Copper chaperone PCu(A)C from Alphaproteobacteria is the target; the sequence shown may be one domain of it: MTARWRVDLLKWLRRSEPKEVPAASLGPLQIVKPWARSSSSEADVAGGYMTVVNDGETDRLVSVSCPAAASVDIHAIRVKGPVLEMRPMEAGLVIPPANQQILKPRGYHLLMRGLASPLTVGSKLPVTLVFETAGSVTVDFAVEAPGAVGHATLSSS

The starting binder, a 90-residue minibinder: SSPEELERELQKARKKLIKIAKKLLPDDPELVKLMEKKIKVASARYMRKMLERLIDYAERFVPPTPKSKRLMREMKSLLKILKEKEKEEQ

Predicted starting complex, target first:
């Protein structure tokens, strides 16, 4: 019995980052590594990404807004044969209890449309997240280059 | 509180958590050494997560004695402090 506990702790120690600090908290929710990038093919489009850690009961990301964009929607990418299908999450995105939800370029993501110009790399982009239970929070998304696949750096301390 | 005050409180918590780990896992110095390495640079959030795992261990595997009960109270007191400091880190 203690052997399993030891294995699980070792796995956690090896995979976890001791200096990681969430960009924001909202009740039981923590917003980790929020970042965004402009589309390489559409000048007025950008993607937004983050991890939402939930130390509490089930919640749901129900709406997102950003002053720089005309609209922000939640989407999922699904593989359907040889084609990637983008599917809107009209009911919002469930944040599982005692777990996390990951938004990444080839998965769930925020789709920002109607930008006046591409996002400036290195800048901060304020984004307001509205959760069904926890409420709303505005978080600065780190702007990365259009080809980025993740947040290049943690926030500087 | 100021960033400097927060760092001082984190250092106090780090030292406490290292001592707790050594007391709970005296026969596993390899594991404790790895934990200590991570704790020395840890945020309040990371320490809270680790301490929750140590509390789980103590509740499941450590027999209740006067000594272990005192340690459990110390762990729960530190947990409260870490939760408070985690909010200040954000």
């Amino acid at each position: 019995m203690t052997a399993r506990w030891r294995v699980d702790l070792l796995k956690w120690l090896r995979r976890s980052e001791p200096k990681e600090v969430p960009a924001a908290s909202l009740g039981p929710l923590q917003i980790v590594k929020p970042w965004a990038r402009s589309s390489s093919s559409e000048a007025d489009v950008a993607g937004g990404y983050m991890t939402v850690v939930n130390d509490g009961e089930t919640d749901r990301l129900v709406s997102v807004s950003c002053p720089a964009a005309a609209s922000v929607d939640i989407h999922a990418i699904r593989v359907k044969g040889p084609v990637l299908e983008m599917r809107p999450m009209e009911a919002g995105l469930v944040i599982p209890p005692a777990n996390q939800q990951i938004l990444k370029p080839r998965g769930y993501h925020l789709l920002m449309r109607g930008l006046a110009s591409p996002l400036t790399v290195g800048s901060k982009l304020p984004v307001t997240l509205v959760f069904e239970t926890a409420g709303s929070v505005t978080v600065d998304f780190a702007v990365e280059a259009p080809g980025a696949v993740g947040h290049a750096t943690l926030s500087s301390s | 509180s100021s960033p400097e005050e927060l760092e001082r409180e984190l250092q106090k918590a780090r030292k406490k958590l290292i001592k707790i780990a050594k007391k709970l896992l005296p026969d596993d110095p390899e594991l404790v050494k790895l934990m200590e390495k991570k704790i020395k640079v840890a945020s309040a959030r990371y320490m809270r997560k680790m301490l929750e795992r140590l509390i789980d261990y103590a509740e499941r595997f450590v027999p209740p004695t006067p000594k272990s009960k005192r340690l459990m109270r110390e762990m729960k007191s530190l947990l409260k402090i870490l939760k408070e400091k985690e909010k200040e880190e954000q």

The binder meets one face of the target. Part of that face is helical and mostly greasy: the target's Trp5, Leu9, Leu10, Trp12 and Leu13, with the charged Arg6 among them. Next to it runs a loop from Ser16 to Pro22, and beyond that lies Ser25 on a strand. The binder covers this surface mainly with its helices 2 and 3, helped by a few loop residues. Every structure and every verdict below is computed, not measured in a laboratory, so whether any of these designs really binds is unknown. The current lead is the best-scoring design so far, and each mutant is compared with it.

Problem: The starting design is the current lead. On its helix 2, leucine 31 to tyrosine is the substitution. Does the mutant score above or below the lead?

Solution: It scores below, and the lead stays as it was. Leu31 rests against the target's Leu9 and Leu10. For the tyrosine mutant the model gives no pose it trusts, so the new contacts can't be read. A plausible reason is that a bulkier side chain with a polar hydroxyl suits this pair of leucines less well.

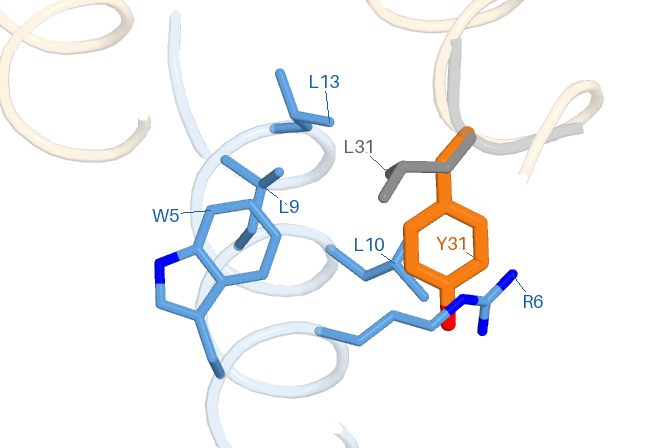
Leucine 31 to tyrosine, old side chain gray, new one orange and target residues blue (Trp5, Arg6, Leu9, Leu10, Leu13), with the mutant laid onto the earlier design's pose. Dashes in these pictures mark polar contacts in a single prediction; the text goes by what most predictions agree on, which may be fewer bonds.

Problem: Further along helix 2, the substitution is lysine 38 to phenylalanine. Does the greasier side chain help?

Solution: The mutant is inferior by the score and is not carried forward. Lys38 does two jobs in the lead: its side chain hydrogen-bonds to the backbone of the target's Leu13 and Ser16, and it lies against Leu13 and Pro18. Phenylalanine has no polar group in its side chain to replace those hydrogen bonds, which probably counts against it. Here too the model offers no reliable pose.

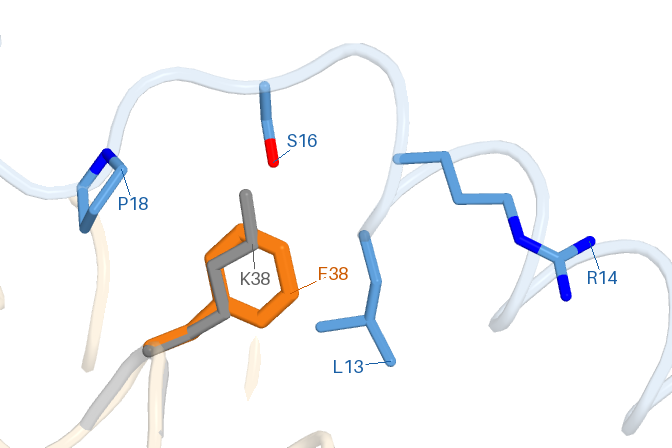
Lysine 38 to phenylalanine, laid onto the earlier design's pose, with the target's Leu13, Arg14, Ser16 and Pro18.

Problem: At the start of helix 3, arginine 45 to valine removes a charge and shortens the side chain. What is the predicted effect?

Solution: The substitution is predicted to be beneficial, and the mutant becomes the current lead. Both side chains touch the target's Pro22, and a small nonpolar one may simply suit a proline better. Other things change as well: the binder's Ser43 now hydrogen-bonds to the backbone of Glu20, and its Glu86 to Ser25. Less helpfully, the binder's Arg53 comes near the target's Arg15, which has the same charge.

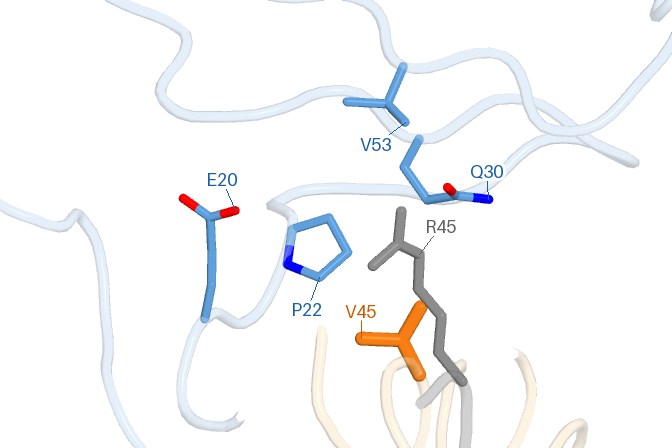
Arginine 45 to valine, with the target's Glu20, Pro22, Gln30 and Val53.

Problem: On helix 4, near the binder's C-terminus, glutamate 89 to tryptophan brings in a large aromatic ring. Is the mutant expected to bind more strongly?

Solution: No, it is expected to be a weaker binder, and the lead is kept. Glu89 touches the target's Val21, whereas the tryptophan finds no lasting contact at all. The whole pose shifts, and three contacts go with it: Ser43 with the backbone of Glu20, Val45 with Pro22, and the salt bridge from Lys49 to the target's Asp55. The large ring is probably hard to fit here without moving the binder.

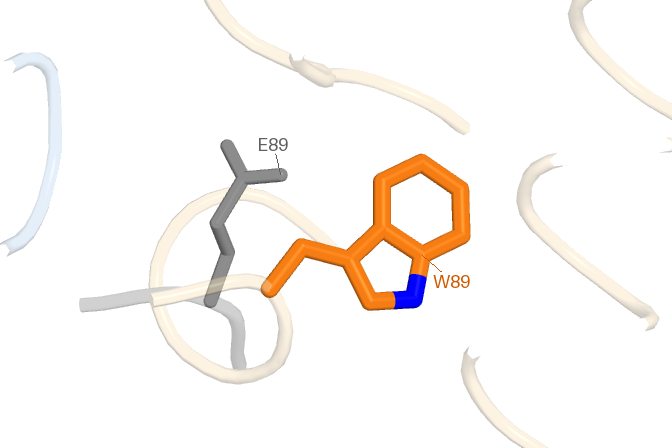
Glutamate 89 to tryptophan, with the old binder laid onto the new pose; no target residue is close enough to be drawn.

Problem: In helix 3, lysine 49 to arginine swaps one positive side chain for another. Does so conservative a substitution matter?

Solution: It matters a great deal: the mutant scores far above the lead and replaces it. Yet the listed contacts are the same before and after. Either residue lies against the target's Trp12, Gln30 and Asp55, hydrogen-bonds to Gln30 and forms a salt bridge with Asp55. The contacts therefore don't explain the gain. Arginine's larger charged group may serve these neighbors better, but that is only an inference.

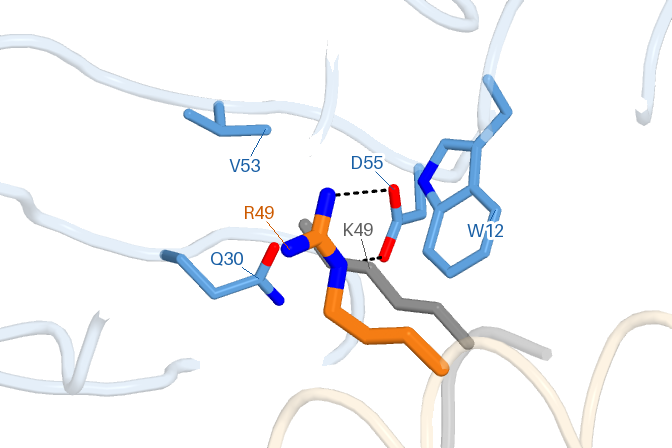
Lysine 49 to arginine, with the target's Trp12, Gln30, Val53 and Asp55.

Problem: One turn further along helix 3, arginine 53 to glutamate reverses a charge. How does the mutant fare?

Solution: The modelled interface deteriorates badly, and the lead remains. Arg53 lies against the target's Trp12. Glu53 gives up that contact, touching Leu9 instead, while its backbone hydrogen-bonds to Trp5. The binder's Asp28 and Leu31 pick up contacts with Arg6 and Trp5, but Met35 loses Leu13 and Arg49 loses Gln30. The lost cover over Trp12 may be part of the cost.

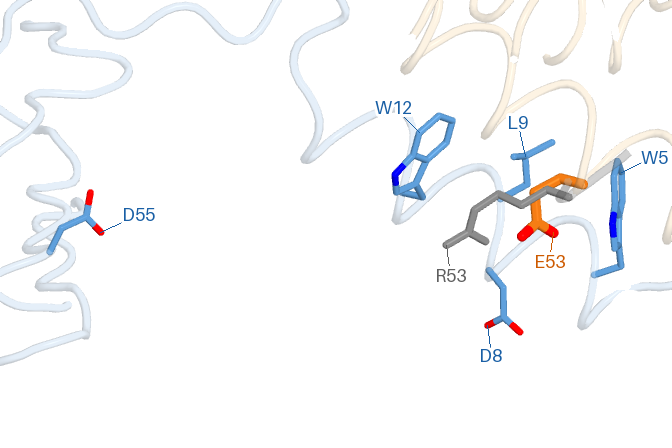
Arginine 53 to glutamate, with the target's Trp5, Asp8, Leu9, Trp12 and Asp55.

Problem: Also on helix 3, methionine 50 to isoleucine keeps the side chain nonpolar but branches it. Better or worse?

Solution: Worse, by a plain margin, so the lead stands. This is surprising from the contacts alone. Isoleucine still meets the target's Trp12 and adds Leu13, while elsewhere the binder's Glu30 forms a salt bridge with Arg6, Asp28 also touches Arg6, and Leu31 reaches Trp5. Nothing listed is lost, so the contacts leave the drop unexplained.

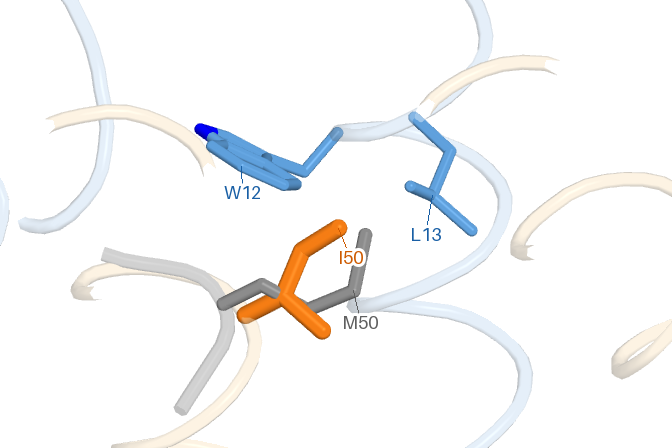
Methionine 50 to isoleucine, with the target's Trp12 and Leu13.

Problem: Near the start of helix 3, tyrosine 46 to lysine trades an aromatic ring for a flexible charged chain. What follows?

Solution: The substitution is predicted to be strongly deleterious and is dropped. Tyr46 is among the busiest residues in the lead: it lies against the target's Trp12, Ser16, Glu17 and Pro18, and hydrogen-bonds to Ser16. The lysine mutant yields no dependable pose. Losing the aromatic ring is the likeliest reason, since it leaves much less to cover Trp12 and Pro18.

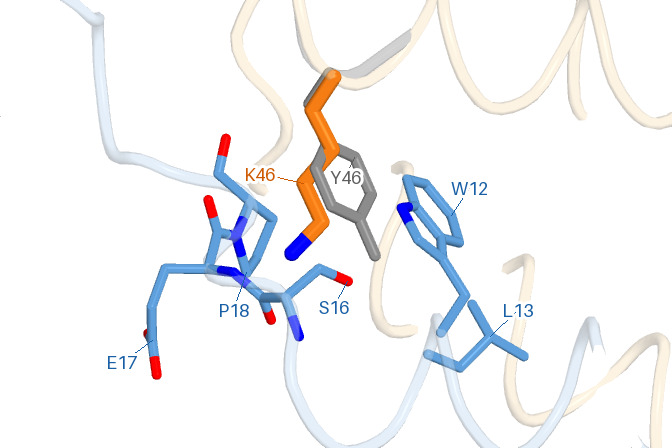
Tyrosine 46 to lysine, laid onto the earlier design's pose, with the target's Trp12, Leu13, Ser16, Glu17 and Pro18.

Problem: Position 50 again, now with methionine 50 to threonine. Does a smaller, partly polar side chain do any better there?

Solution: By the score the mutant is far inferior, and the lead is unchanged. Methionine's contact is with the target's Trp12, and with threonine the model no longer settles on a trustworthy pose. Threonine is shorter and carries a hydroxyl, so it probably offers Trp12 too little nonpolar surface.

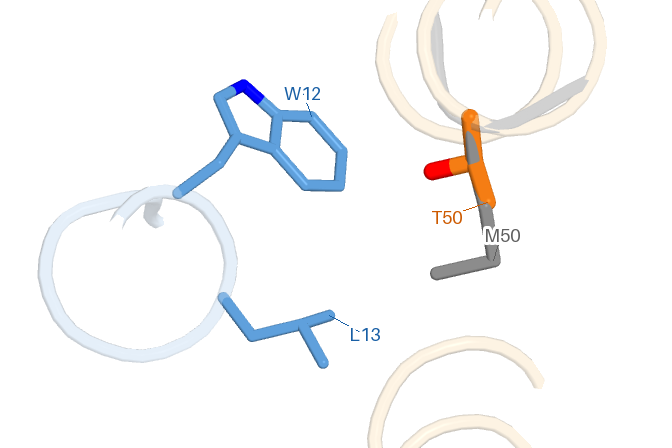
Methionine 50 to threonine, laid onto the earlier design's pose, with the target's Trp12 and Leu13.

Problem: On helix 2, leucine 34 to glutamine puts a polar side chain where a greasy one was. Is that a mistake?

Solution: Not according to the score: the mutant is superior and becomes the current lead. In the previous lead Leu34 makes only slight contact with the target's Leu10 and Leu13, and Gln34 does the same, so little greasy contact is given up. Elsewhere, the binder's Gln90 gains a hydrogen bond to the backbone of Pro22, while Met35 loses Leu13 and Arg49 loses its hydrogen bond to Gln30. The mixed changes don't settle where the gain comes from.

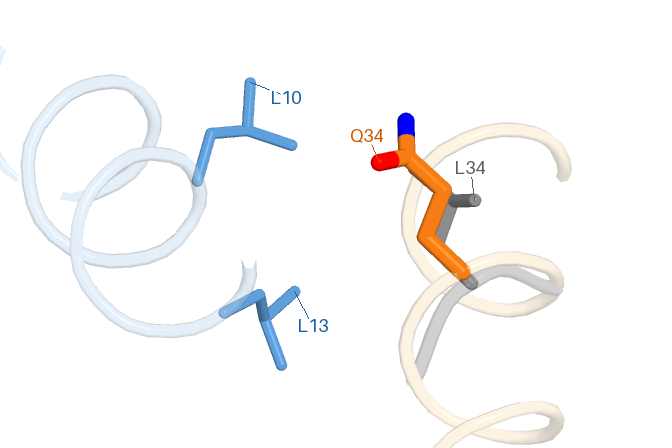
Leucine 34 to glutamine, with the target's Leu10 and Leu13.

Problem: In helix 3, arginine 48 to lysine keeps the positive charge. Is charge enough?

Solution: Apparently not, as the mutant scores far below the lead, which is retained. Arg48 hydrogen-bonds to the target's Ser25; Lys48 has no lasting contact. The region around it loosens too: Glu86 loses its hydrogen bond to Ser25, Gln90 its contact with Ala24, and Ser43 its bond to the backbone of Glu20. Lysine's smaller polar group may be less able to hold Ser25.

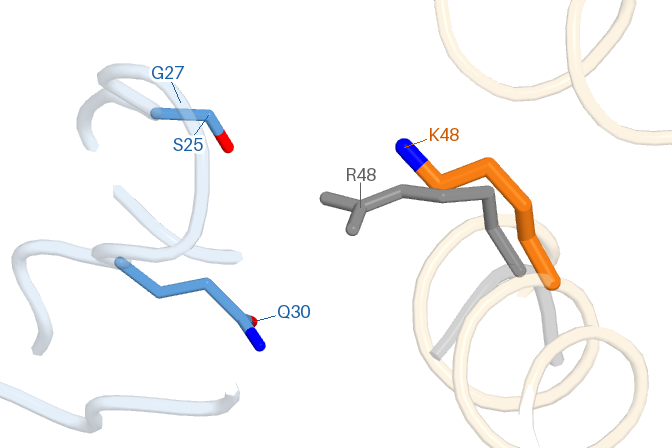
Arginine 48 to lysine, with the target's Ser25, Gly27 and Gln30.

Problem: Towards the end of helix 3, phenylalanine 61 to leucine removes an aromatic ring. How much does it cost?

Solution: Almost nothing: the substitution is predicted to be neutral, and the lead stays in place. Phe61 touches the target's Met1, Thr2 and Trp5. Leucine keeps Thr2 and Trp5 but gives up Met1, and the backbone hydrogen bond from Arg53 to Trp5 also disappears. A nonpolar side chain of either kind seems to be enough here.

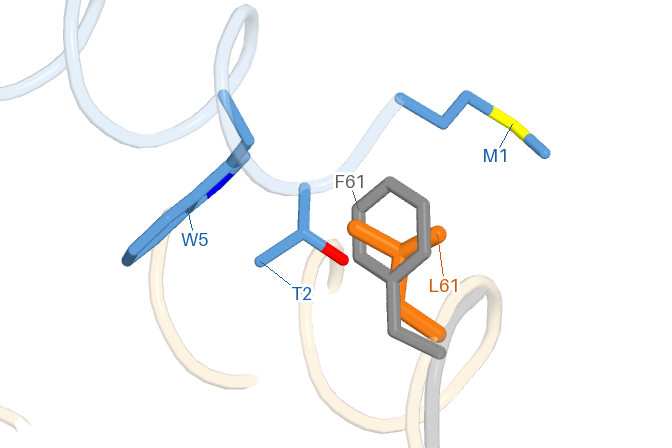
Phenylalanine 61 to leucine, with the target's Met1, Thr2 and Trp5.

Problem: At the binder's last residue, glutamine 90 to lysine adds a positive charge. Does the chain end matter?

Solution: It does, for the mutant is predicted to be a much weaker binder and is set aside. Gln90 hydrogen-bonds to Ser25 and to the backbone of Pro22, and lies against Ala24. Lys90 only grazes the stretch from Val21 to Ser25, though Met35 regains Leu13. Lysine lacks glutamine's amide group, which probably explains the lost hydrogen bonds.

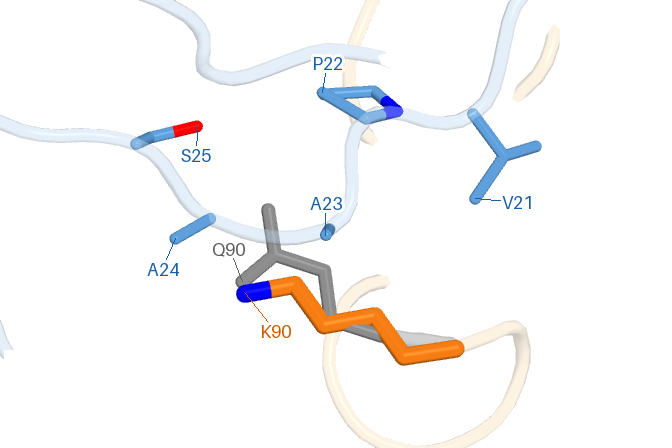
Glutamine 90 to lysine, with the target's Val21, Pro22, Ala23, Ala24 and Ser25.

Problem: Position 38 returns, this time with lysine 38 to glutamine, which is polar but uncharged. Can it stand in for lysine?

Solution: Only in part; the mutant is inferior by the score and the lead holds. Glutamine keeps the hydrogen bond to the backbone of the target's Leu13 and the contact with Pro18, but loses the bond to the backbone of Ser16 and the contact with Leu13's side. Gln90 also loses its bond to the backbone of Pro22, and Arg53 comes near Arg15. Glutamine's shorter side chain may be what limits it.

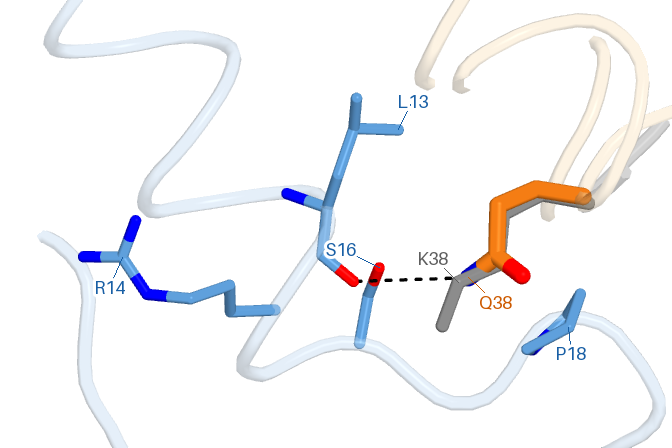
Lysine 38 to glutamine, with the target's Leu13, Arg14, Ser16 and Pro18.

Problem: Back at position 61, the substitution is phenylalanine 61 to isoleucine. Does a branched side chain change the verdict?

Solution: The score hardly moves, so this mutant too is predicted to be neutral and the lead is kept. Isoleucine holds on to the target's Met1 and Trp5 but not Thr2. Tyr57 loses Thr2 as well, and Arg53 its backbone hydrogen bond to Trp5, while Asp28 gains contact with Arg6. As with leucine, nonpolar character seems to be what counts.

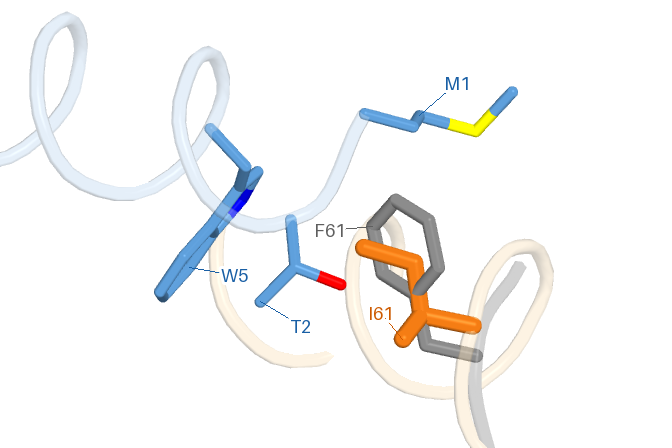
Phenylalanine 61 to isoleucine, with the target's Met1, Thr2 and Trp5.

Problem: In the middle of helix 3, leucine 54 to valine trims a nonpolar side chain slightly. Is the change as small as it looks?

Solution: Far from it: the modelled interface deteriorates sharply, and the lead stays. Leu54 lies firmly against the target's Trp5, while Val54 makes only faint contact. Hydrogen bonds further away vanish too, from Ser43 to the backbone of Glu20, Glu86 to Ser25, and Gln90 to the backbone of Pro22. The shorter side chain probably leaves Trp5 poorly covered.

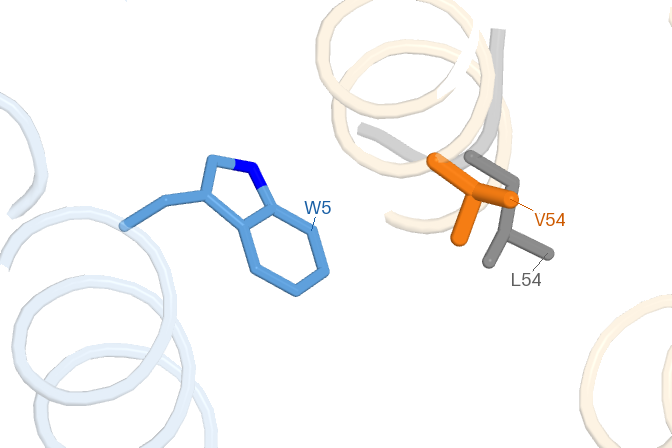
Leucine 54 to valine, with the target's Trp5.

The overall best is the starting design with arginine 45 to valine, lysine 49 to arginine and leucine 34 to glutamine, and it is predicted to be far superior to the start: SSPEELERELQKARKKLIKIAKKLLPDDPELVKQMEKKIKVASAVYMRRMLERLIDYAERFVPPTPKSKRLMREMKSLLKILKEKEKEEQ

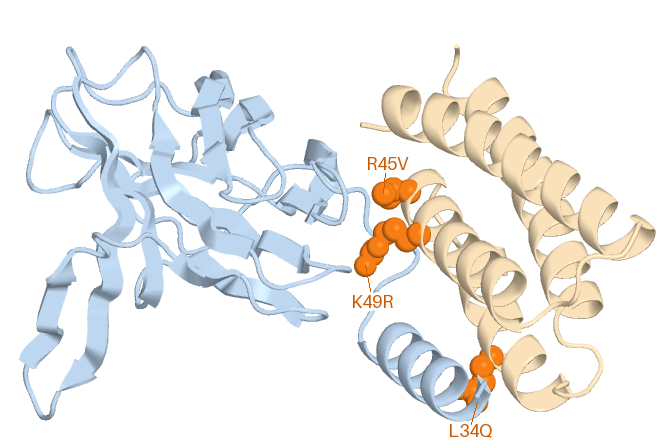
The whole final complex, target pale blue and binder pale orange, with the side chains that differ from the start as orange spheres.

Problem: What does this target want from a binder?

Solution: The predictions favor helix 3 as the core of the interface. Against the target's Trp5 and Trp12 they favor leucine at 54, methionine at 50 and tyrosine at 46; a shorter, branched or charged replacement scores worse there. Position 61 needs only a nonpolar side chain among those tried.

Charged and polar positions are just as particular. Arginine is favored at 49, beside Asp55, and at 48, beside Ser25, and in both places it outscores lysine. Arginine also beats glutamate at 53. Lysine 38, which bonds to the backbone of Leu13 and Ser16, outscores both a greasy and an uncharged polar replacement, and glutamine 90 outscores lysine next to Pro22 and Ser25.

At the edges, a small nonpolar residue is favored at 45 against Pro22, leucine over tyrosine at 31, and glutamine over leucine at 34, where contact is slight. The predictions advise against a bulky aromatic at 89 and against assuming that a similar residue is a safe swap. Some of these preferences, notably at 49 and 50, are not explained by the contacts, and other changes accompany many of the substitutions, so the reasons are less certain than the rankings.